Biochemist: The target is an Hpt domain-containing protein from Eisenbergiella tayi. Everything said here about structure and binding comes from computation; none of it has been measured.
Target sequence: MKFLKMVLKDTSFKDLCDAMEEQDYEKAFRAVHTLKGVLLNLGLTVQGRYAAALTEALRGRQENEEIKPLFTQLVSSYGEMCSAIKELAETSETGGIQNG
Starting binder: SSEEEVERLAEILRRGIEEIMEFAKKKGLSAEQTIEMFLAFLKEAMKEDGPGVDEDEAFRLYIKAIKYFMDLLEEYMEEQQ

The two are predicted to dock like this:
């Protein structure tokens, strides 16, 4: 839960979504680059690699065919992120399984 | 294809998100469970865009749905804390 709150409190994901909706690809590039750092700092390597791929697709700061699939993959990886966070918490605590 | 189909998709997304959040509040779901429900809902919606919705328009609506969900989720987590 603590790591999930840290990810959600960090504004880079929301900024990325705002930028994607506005088609502001410079803002999207900056947001996803920051998000990549957040994810990697938390040990979420898989999600961080999706964010890195989207960062590279946004380097040109203009729409292309890779952006939509990569953004979708990044968003979808958040489900796996939640499972990974729970596993890390359980490894640190004996018998501390939480529904969640 | 038409503005009607775009409006219908937007309403389906918004209503589905609100139902997910109401269900989560009633059942006391964790943020993780709620995210998983939303992602499953979004994935199904993306598979079944409905005839006549342009791919670019649908994608923009999916982003709006993600933003709306995240706002409601943040409020939900604050109420739990």
């Amino acid at each position: 839960m603590k790591f999930l709150k840290m990810v959600l409190k960090d504004t880079s994901f929301k900024d990325l979504c705002d930028a994607m909706e506005e088609q502001d690809y410079e803002k999207a590039f900056r947001a996803v680059h920051t998000l990549k750092g957040v994810l990697l700092n938390l040990g979420l390597t898989v999600q961080g690699r999706y964010a890195a791929a989207l960062t590279e697709a946004l380097r040109g700061r203009q729409e292309n065919e890779e952006i939509k699939p990569l953004f979708t993959q990044l968003v979808s990886s958040y489900g796996e992120m939640c499972s990974a966070i729970k596993e890390l918490a359980e490894t640190s605590e004996t018998g501390g399984i939480q529904n969640g | 294809s038409s503005e009607e189909e775009v409006e219908r998709l937007a309403e389906i997304l918004r209503r589905g998100i609100e139902e997910i959040m109401e269900f989560a509040k009633k059942k006391g779901l964790s943020a993780e469970q709620t995210i998983e429900m939303f992602l499953a809902f979004l994935k199904e919606a993306m598979k079944e865009d409905g005839p006549g919705v342009d791919e670019d328009e649908a994608f923009r609506l999916y982003i709006k749905a993600i933003k709306y969900f995240m706002d409601l989720l943040e409020e939900y987590m604050e109420e739990q804390q």

Biochemist: The first mutant carries two replacements in the binder, Ala31→Gly and Lys67→Met. Ala31, on helix 2, only grazes the target's Met1 and Leu4. Lys67, on helix 3, lies against the target's Cys17 and Asp18 and forms salt bridges with its Asp18 and Glu21. In what direction, if any, does the pair move binding?

Structural biologist: Downward, and by a wide margin, in the prediction. The starting design stays the reference. The model no longer places either new side chain with confidence. Methionine has no charge to offer Asp18 and Glu21, which probably hurts, but the two replacements came together and their shares can't be separated.

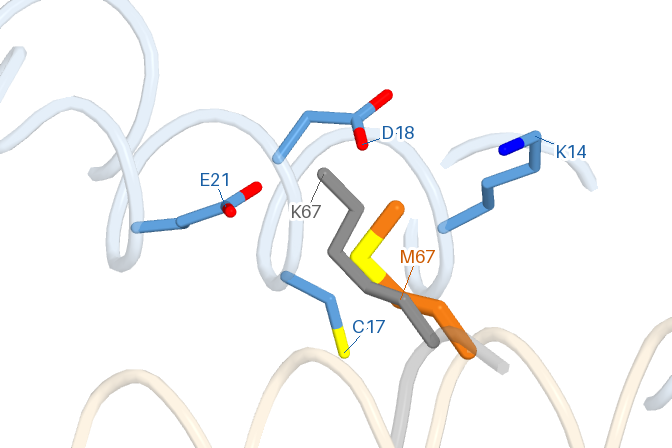
Close-up of Lys67→Met on the binder, old side chain gray, new one orange, with the target's Lys14, Cys17, Asp18 and Glu21 in blue. Only one of the repeated predictions is pictured each time, with dashes for its possible hydrogen bonds; the text follows the consensus of the predictions, so the two can differ.

Biochemist: Next, Phe59→Asn alone. Phe59 is on the binder's helix 3, against the target's Met20, Lys68 and Phe71. Does the binder attach better than before?

Structural biologist: No, it is predicted to attach far less well, so the reference is unchanged. No trustworthy position emerges for Asn59. The likely reason is that a small, polar side chain replaces a large aromatic one on a largely greasy patch.

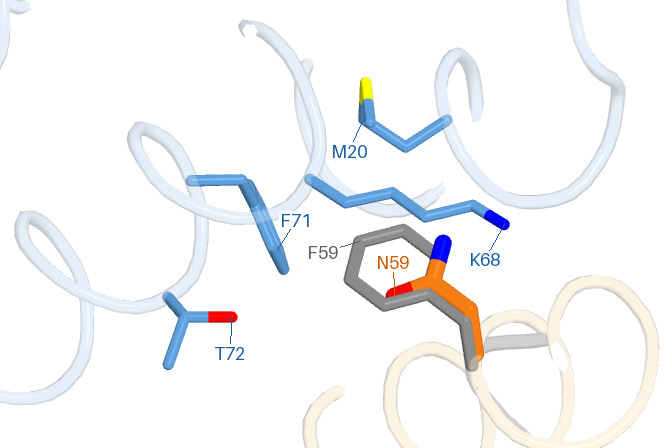
Phe59→Asn on the binder, laid onto the earlier design's pose, with the target's Met20, Lys68, Phe71 and Thr72.

Biochemist: Another double mutant: Asp56→Arg and Asp71→Trp, both on helix 3. The binder's Asp56 forms a salt bridge with the target's Lys68, though it also sits near the target's Glu63, a like charge. Asp71 forms a salt bridge with the target's Lys14. Does this confer improved recognition?

Structural biologist: No, recognition is predicted to worsen greatly, and the reference stands. Neither new residue gets a reliable placement. Both replacements remove a negative charge that faced a target lysine, which may be the trouble, but nothing here tells us which one matters more.

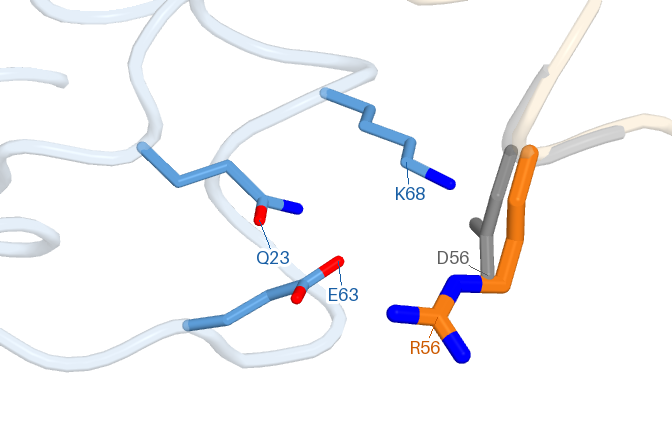
Asp56→Arg on the binder, laid onto the earlier design's pose, with the target's Gln23, Glu63 and Lys68.

Biochemist: Now Lys64→His, also on helix 3. Lys64 lies along the target's Glu21 and pairs with it in a salt bridge. Does the replacement strengthen binding?

Structural biologist: No, the computed binding gets weaker, and the reference is kept. His64 makes a hydrogen bond to Glu21 in place of the salt bridge. Histidine is often uncharged near neutral pH, so it is probably a poorer partner for a glutamate. Elsewhere, the binder's Glu32 gains contact with the target's Lys86, while the binder's Met77 loses the target's Leu8.

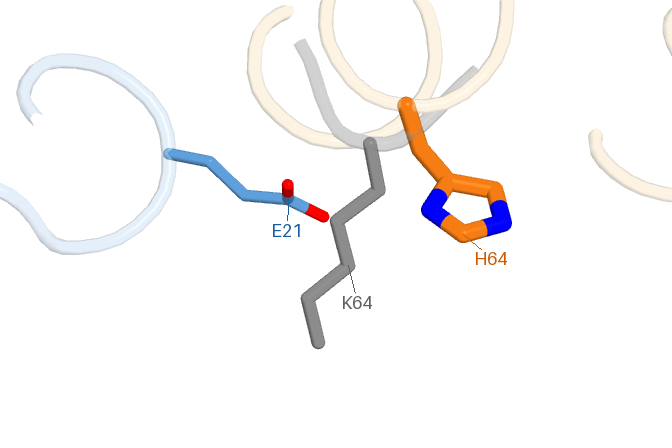
Lys64→His on the binder, with the target's Glu21.

Biochemist: Gln33→Glu moves us to helix 2. Gln33 has no steady contact with the target. Does the replacement tighten or loosen the grip?

Structural biologist: Tighten it, according to the prediction, and this mutant becomes the reference. Glu33 only brushes the target's Lys86. Opposite charges near each other may help, though so light a contact explains the gain only in part.

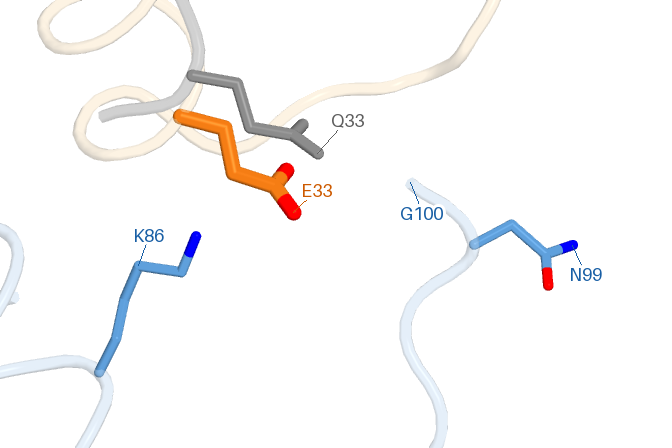
Gln33→Glu on the binder, with the target's Lys86, Asn99 and Gly100.

Biochemist: With Glu33 in place, take Met77→Glu, near the end of helix 3. Met77 lies against the target's Lys5 and Leu8. Which way does binding go?

Structural biologist: Downward, in the prediction; the reference keeps Met77. Glu77 forms salt bridges with the target's Lys5 and Lys9, but its contact with Leu8 is gone. The whole pose also shifts, and the binder's Glu32 loses the target's Leu4 and Cys82. Perhaps the new charge pairs don't repay the lost greasy contact.

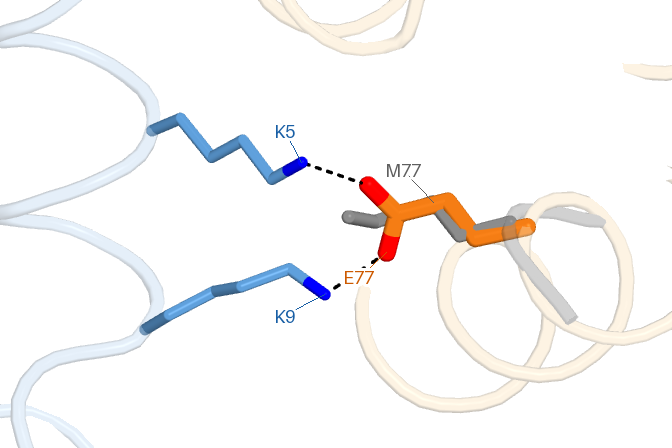
Met77→Glu on the binder, with the old binder laid onto the new pose, and the target's Lys5 and Lys9.

Biochemist: Back to position 64, this time Lys64→Arg. The lysine still has its salt bridge with the target's Glu21. Is the binder better attached afterwards?

Structural biologist: Yes, it is predicted to attach better, and the reference now carries Arg64 alongside Glu33. Arg64 keeps both the contact and the salt bridge with Glu21. Arginine holds its positive charge and has a broader head group, which may suit this spot. The binder's Asp71 also registers a salt bridge with the target's Lys14.

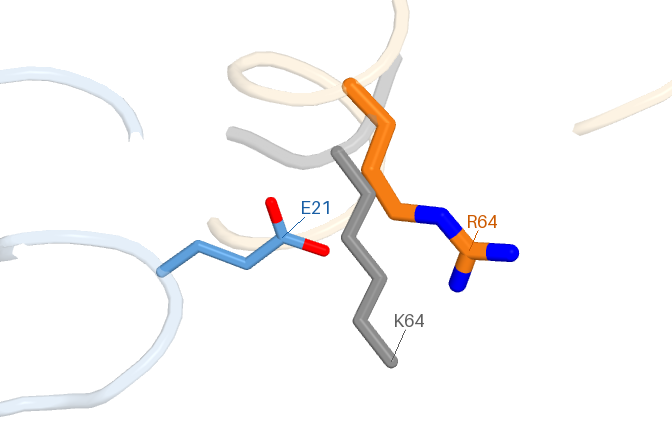
Lys64→Arg on the binder, with the target's Glu21.

Biochemist: A double mutant on helix 3: Leu73→Phe with Met77→Gln. Leu73 rests on the target's Leu8, and Met77 on Lys5 and Leu8. Is recognition improved?

Structural biologist: No, it is predicted to be much worse, and the reference holds. Phe73 just grazes the target's Lys9, and Gln77 just grazes Lys5. The pose shifts, and the binder's Leu39 and Met70 lose the target's Val75 and Phe13. Both side chains have left Leu8, a plausible cause, but the pair can't be split.

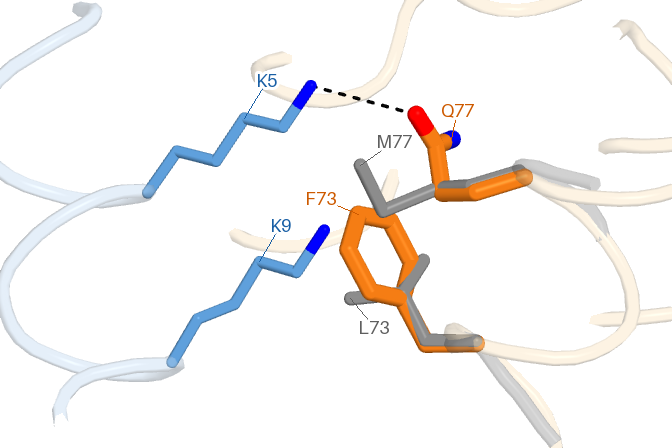
Leu73→Phe and Met77→Gln on the binder, with the old binder laid onto the new pose, and the target's Lys5 and Lys9.

Biochemist: Then Leu73→Tyr by itself, again starting from a leucine that touches the target's Leu8. Does it strengthen binding?

Structural biologist: No, predicted binding is far weaker, so Leu73 remains in the reference. Tyr73 finds no steady contact on the target, and the binder's Met77 loses Leu8 too. A bulkier side chain with a polar hydroxyl probably fits poorly beside Leu8.

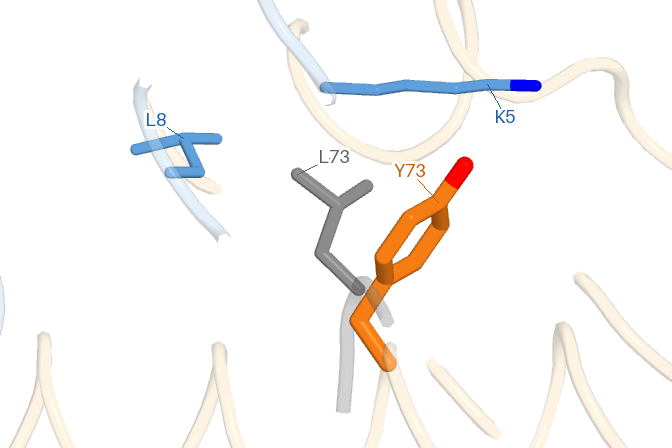
Leu73→Tyr on the binder, with the target's Lys5 and Leu8.

Biochemist: Glu74→Asp is a subtle one: same charge, shorter side chain. Glu74, on helix 3, has no steady contact with the target in the reference. Tighter or looser?

Structural biologist: Looser, by the prediction, and the reference is retained. Yet Asp74 gains a salt bridge with the target's Lys9, and the binder's Glu32 gains contact with Met1. The contacts don't explain this result.

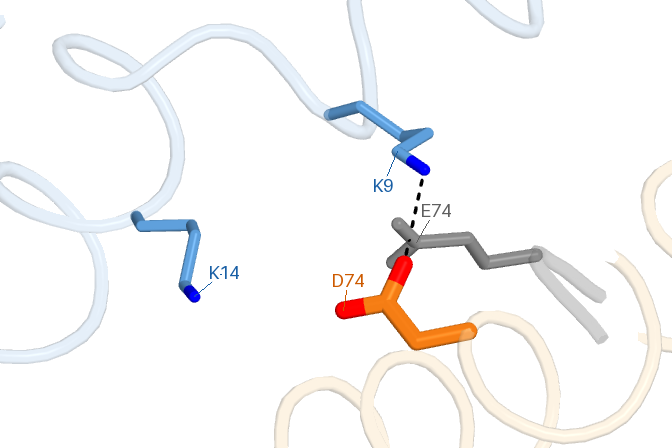
Glu74→Asp on the binder, with the target's Lys9 and Lys14.

Biochemist: The following mutant combines Phe23→Leu, on helix 1, with Glu32→Ala, on helix 2. Phe23 has no steady contact with the target; Glu32 touches its Cys82. In what direction does binding move?

Structural biologist: Upward, in the prediction. The reference now has Leu23, Ala32, Glu33 and Arg64. Leu23 still touches nothing steadily, and Ala32 still rests on Cys82. The binder's Glu36 gains a hydrogen bond to the target's Ser83. A small, uncharged residue may sit more easily beside Cys82, but the benefit can't be assigned to either replacement.

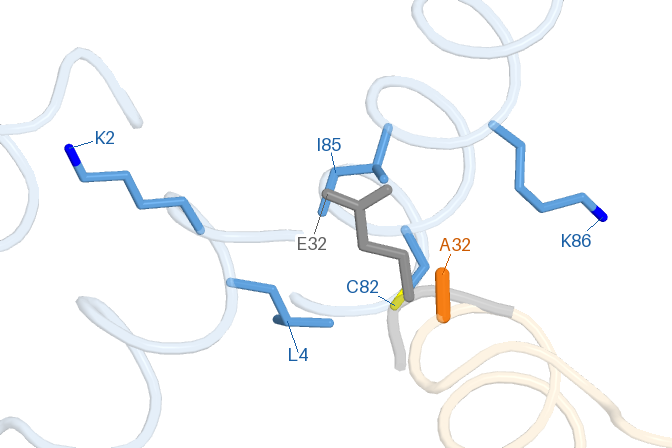
Glu32→Ala on the binder, with the target's Lys2, Leu4, Cys82, Ile85 and Lys86.

Biochemist: That makes Glu36 interesting. On helix 2, it touches the target's Cys82, hydrogen-bonds to Ser83 and to that residue's backbone, and forms a salt bridge with Lys86. The mutant has Glu36→Gln plus Glu55→Thr, where Glu55, on helix 3, barely reaches the target's Lys68. Does the binder attach better?

Structural biologist: No, less well in the prediction, and the reference stays put. Gln36 keeps Cys82 and one hydrogen bond to Ser83, but loses the backbone hydrogen bond and the salt bridge. Thr55 still barely reaches Lys68. Losing the charge opposite Lys86 is a likely contributor, though the pair was never separated.

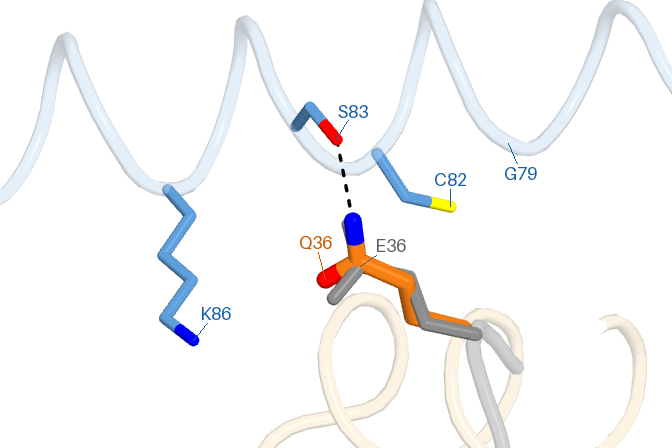
Glu36→Gln on the binder, with the target's Gly79, Cys82, Ser83 and Lys86.

Biochemist: Leu39→Lys, also on helix 2. The leucine sits against the target's Val75 and Tyr78. Does lysine confer better recognition?

Structural biologist: No, recognition is predicted to fall sharply, and the reference keeps Leu39. Lys39 can't be placed with confidence. A charged side chain probably pays a price where leucine met a greasy valine and an aromatic ring.

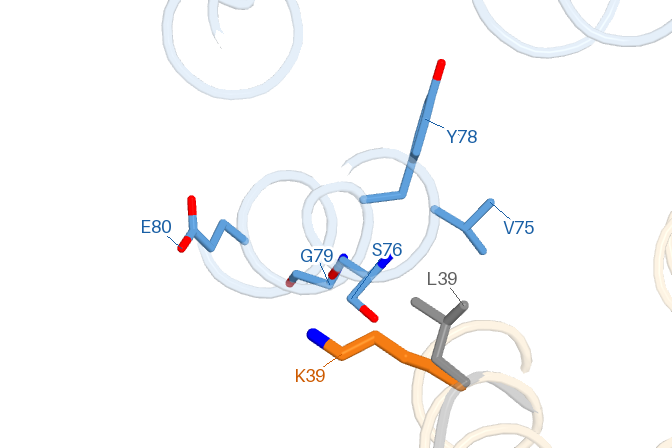
Leu39→Lys on the binder, laid onto the earlier design's pose, with the target's Val75, Ser76, Tyr78, Gly79 and Glu80.

Biochemist: Met77→Glu returns, now in the updated reference. Met77 again touches the target's Lys5 and Leu8. Is binding stronger in this setting?

Structural biologist: No, it is predicted to be much weaker, and the reference is unaltered. Glu77 forms a salt bridge with Lys5 but again gives up Leu8. The binder's Ala32 loses Cys82, Leu39 loses Val75, and Asp71 loses its salt bridge with Lys14. As before, one charge pair seems not to make up for the lost contacts.

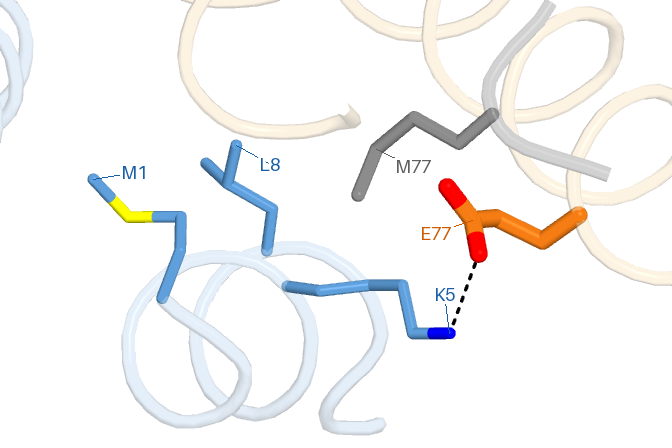
Met77→Glu on the binder, with the target's Met1, Lys5 and Leu8.

Biochemist: Ile66→Tyr, in the middle of helix 3. Ile66 nestles among the target's Phe13, Phe71 and Val75. Tighten or loosen?

Structural biologist: Loosen, and by a lot, in the prediction. Ile66 stays in the reference. The model gives Tyr66 no dependable position. Tyrosine is larger and carries a hydroxyl, so it may not fit the space that isoleucine fills.

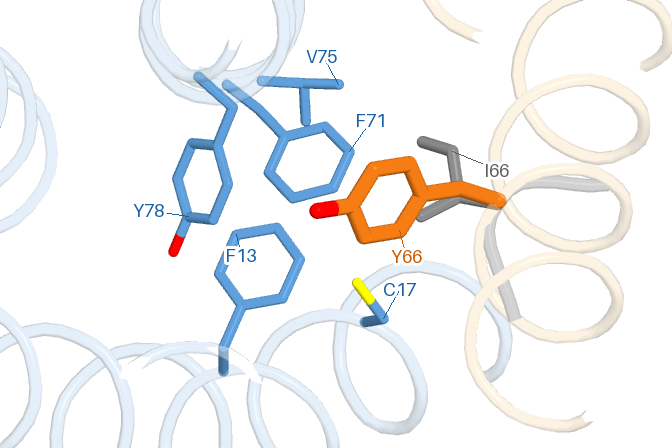
Ile66→Tyr on the binder, with the target's Phe13, Cys17, Phe71, Val75 and Tyr78.

Biochemist: If charge is a problem at position 77, what about a greasy replacement, Met77→Phe? The methionine contacts are still Lys5 and Leu8 on the target. Which direction?

Structural biologist: Strongly downward, as predicted, so the reference is the same. Phe77 touches the target's Met1 instead of Lys5 and Leu8. Being greasy is apparently not enough; the rigid, bulky ring may not fit where flexible methionine does.

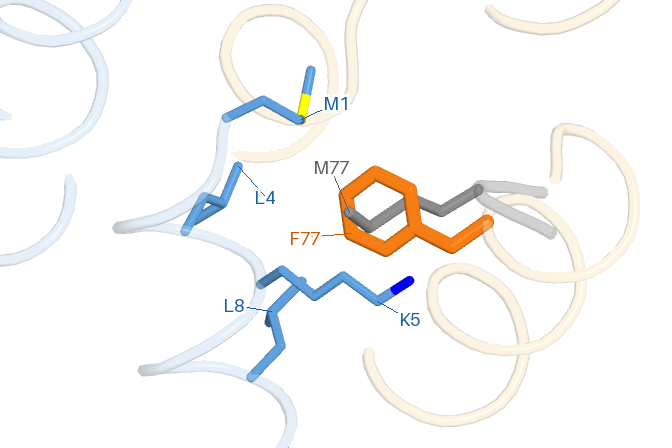
Met77→Phe on the binder, with the target's Met1, Leu4, Lys5 and Leu8.

Biochemist: Ala31→Met enlarges a helix 2 residue that only grazes the target's Leu4. Does the binder attach better with it?

Structural biologist: No, far less well in the prediction, and the reference retains Ala31. Met31 does gain contact with the target's Met1, Leu4 and Lys5. Meanwhile, the binder's Glu74 loses its salt bridge with Lys14, and Met77 loses Leu8. The added bulk may disturb neighboring contacts worth more than the new ones.

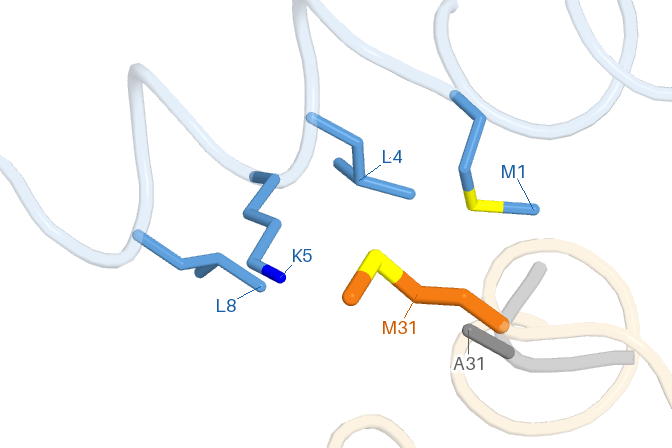
Ala31→Met on the binder, with the target's Met1, Leu4, Lys5 and Leu8.

Biochemist: Now Ala32→Glu, restoring the original residue there, together with Glu74→Asp. Ala32 touches the target's Cys82, and Glu74 now forms a salt bridge with Lys14. Is recognition improved?

Structural biologist: No, it is predicted to be far worse, and the reference carries on. Glu32 touches Leu4 and Cys82, while Asp74 pairs with Lys9 instead of Lys14. The binder's Asp71 also loses Lys14. Weaker pairing with that lysine may be part of the story, but the two replacements aren't separated.

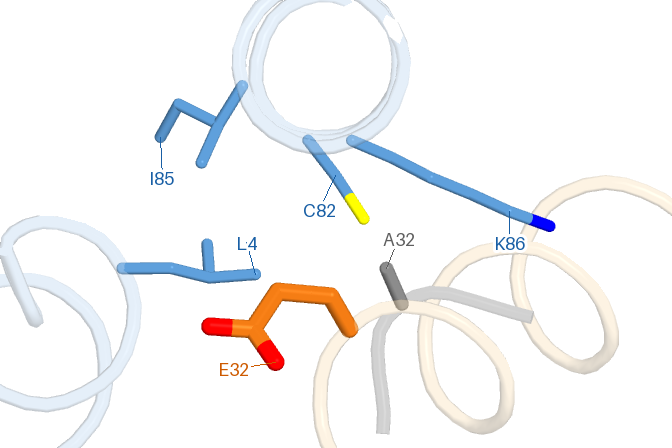
Ala32→Glu on the binder, with the target's Leu4, Cys82, Ile85 and Lys86.

Biochemist: Ala40→Asp, on helix 2, changes a residue with no steady contact with the target. Does it strengthen binding?

Structural biologist: No, predicted binding stays about the same, and the reference is kept. Asp40 makes no steady contact either, which fits a position away from the interface.

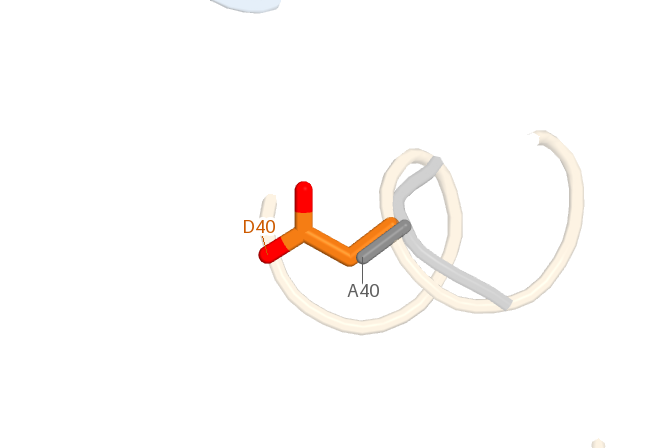
Ala40→Asp on the binder; no target residue is close enough to be drawn.

Biochemist: Which design finishes as the overall best, and how does it compare with the start?

Structural biologist: The one with Phe23→Leu, Glu32→Ala, Gln33→Glu and Lys64→Arg. It is predicted to bind far better than the starting design, with a confidently modelled interface.
Final binder: SSEEEVERLAEILRRGIEEIMELAKKKGLSAAETIEMFLAFLKEAMKEDGPGVDEDEAFRLYIRAIKYFMDLLEEYMEEQQ

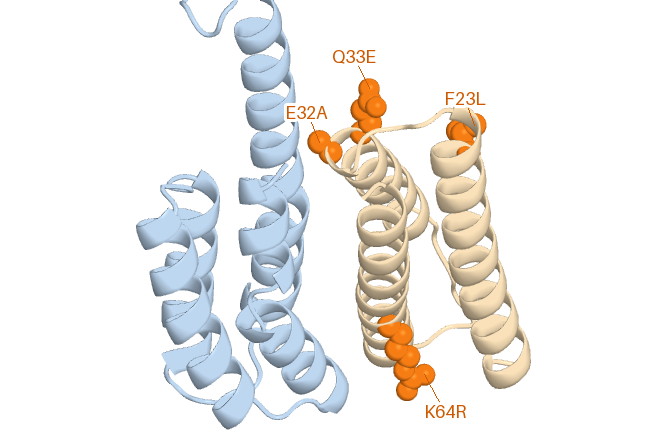
The whole final complex, target pale blue and binder pale orange, with the side chains that differ from the start as orange spheres.

Biochemist: So what does this target want from a binder?

Structural biologist: The predictions favor a greasy stripe along helices 2 and 3, flanked by matched charges. In the stripe, Leu39, Phe59, Ile66, Leu73 and Met77 meet the target's greasy patches, and shape matters as much as greasiness. Polar or charged replacements are predicted to hurt at 39, 59 and 77, and so are aromatic ones at 66, 73 and 77, although phenylalanine at 73 was seen only in a pair. Ile35, Ile63 and Met70 also line the modelled interface, but were never varied.

Biochemist: And the charges?

Structural biologist: Positive side chains suit the part of helix 3 facing the target's Asp18 and Glu21. Arginine is favored at 64 over lysine, and lysine over histidine. Keeping Lys67 looks sensible, though its loss was seen only alongside another replacement. Negative side chains suit the target's lysines: Glu33 and Glu36 near Lys86, Asp56 at Lys68, and Asp71 and Glu74 at Lys14. Of these, only Glu33 and Glu74 were isolated, and shortening Glu74 to aspartate is predicted to hurt for reasons the contacts leave unclear.

Biochemist: What should a designer avoid?

Structural biologist: Trading a greasy contact for a salt bridge, as with glutamate at 77, and adding bulk at 31, where alanine is favored over methionine. Alanine at 32 also looks preferable to glutamate, but that position always changed with another. More contacts don't guarantee better predicted binding, so judge a replacement by what its neighbors lose as well as by what it gains.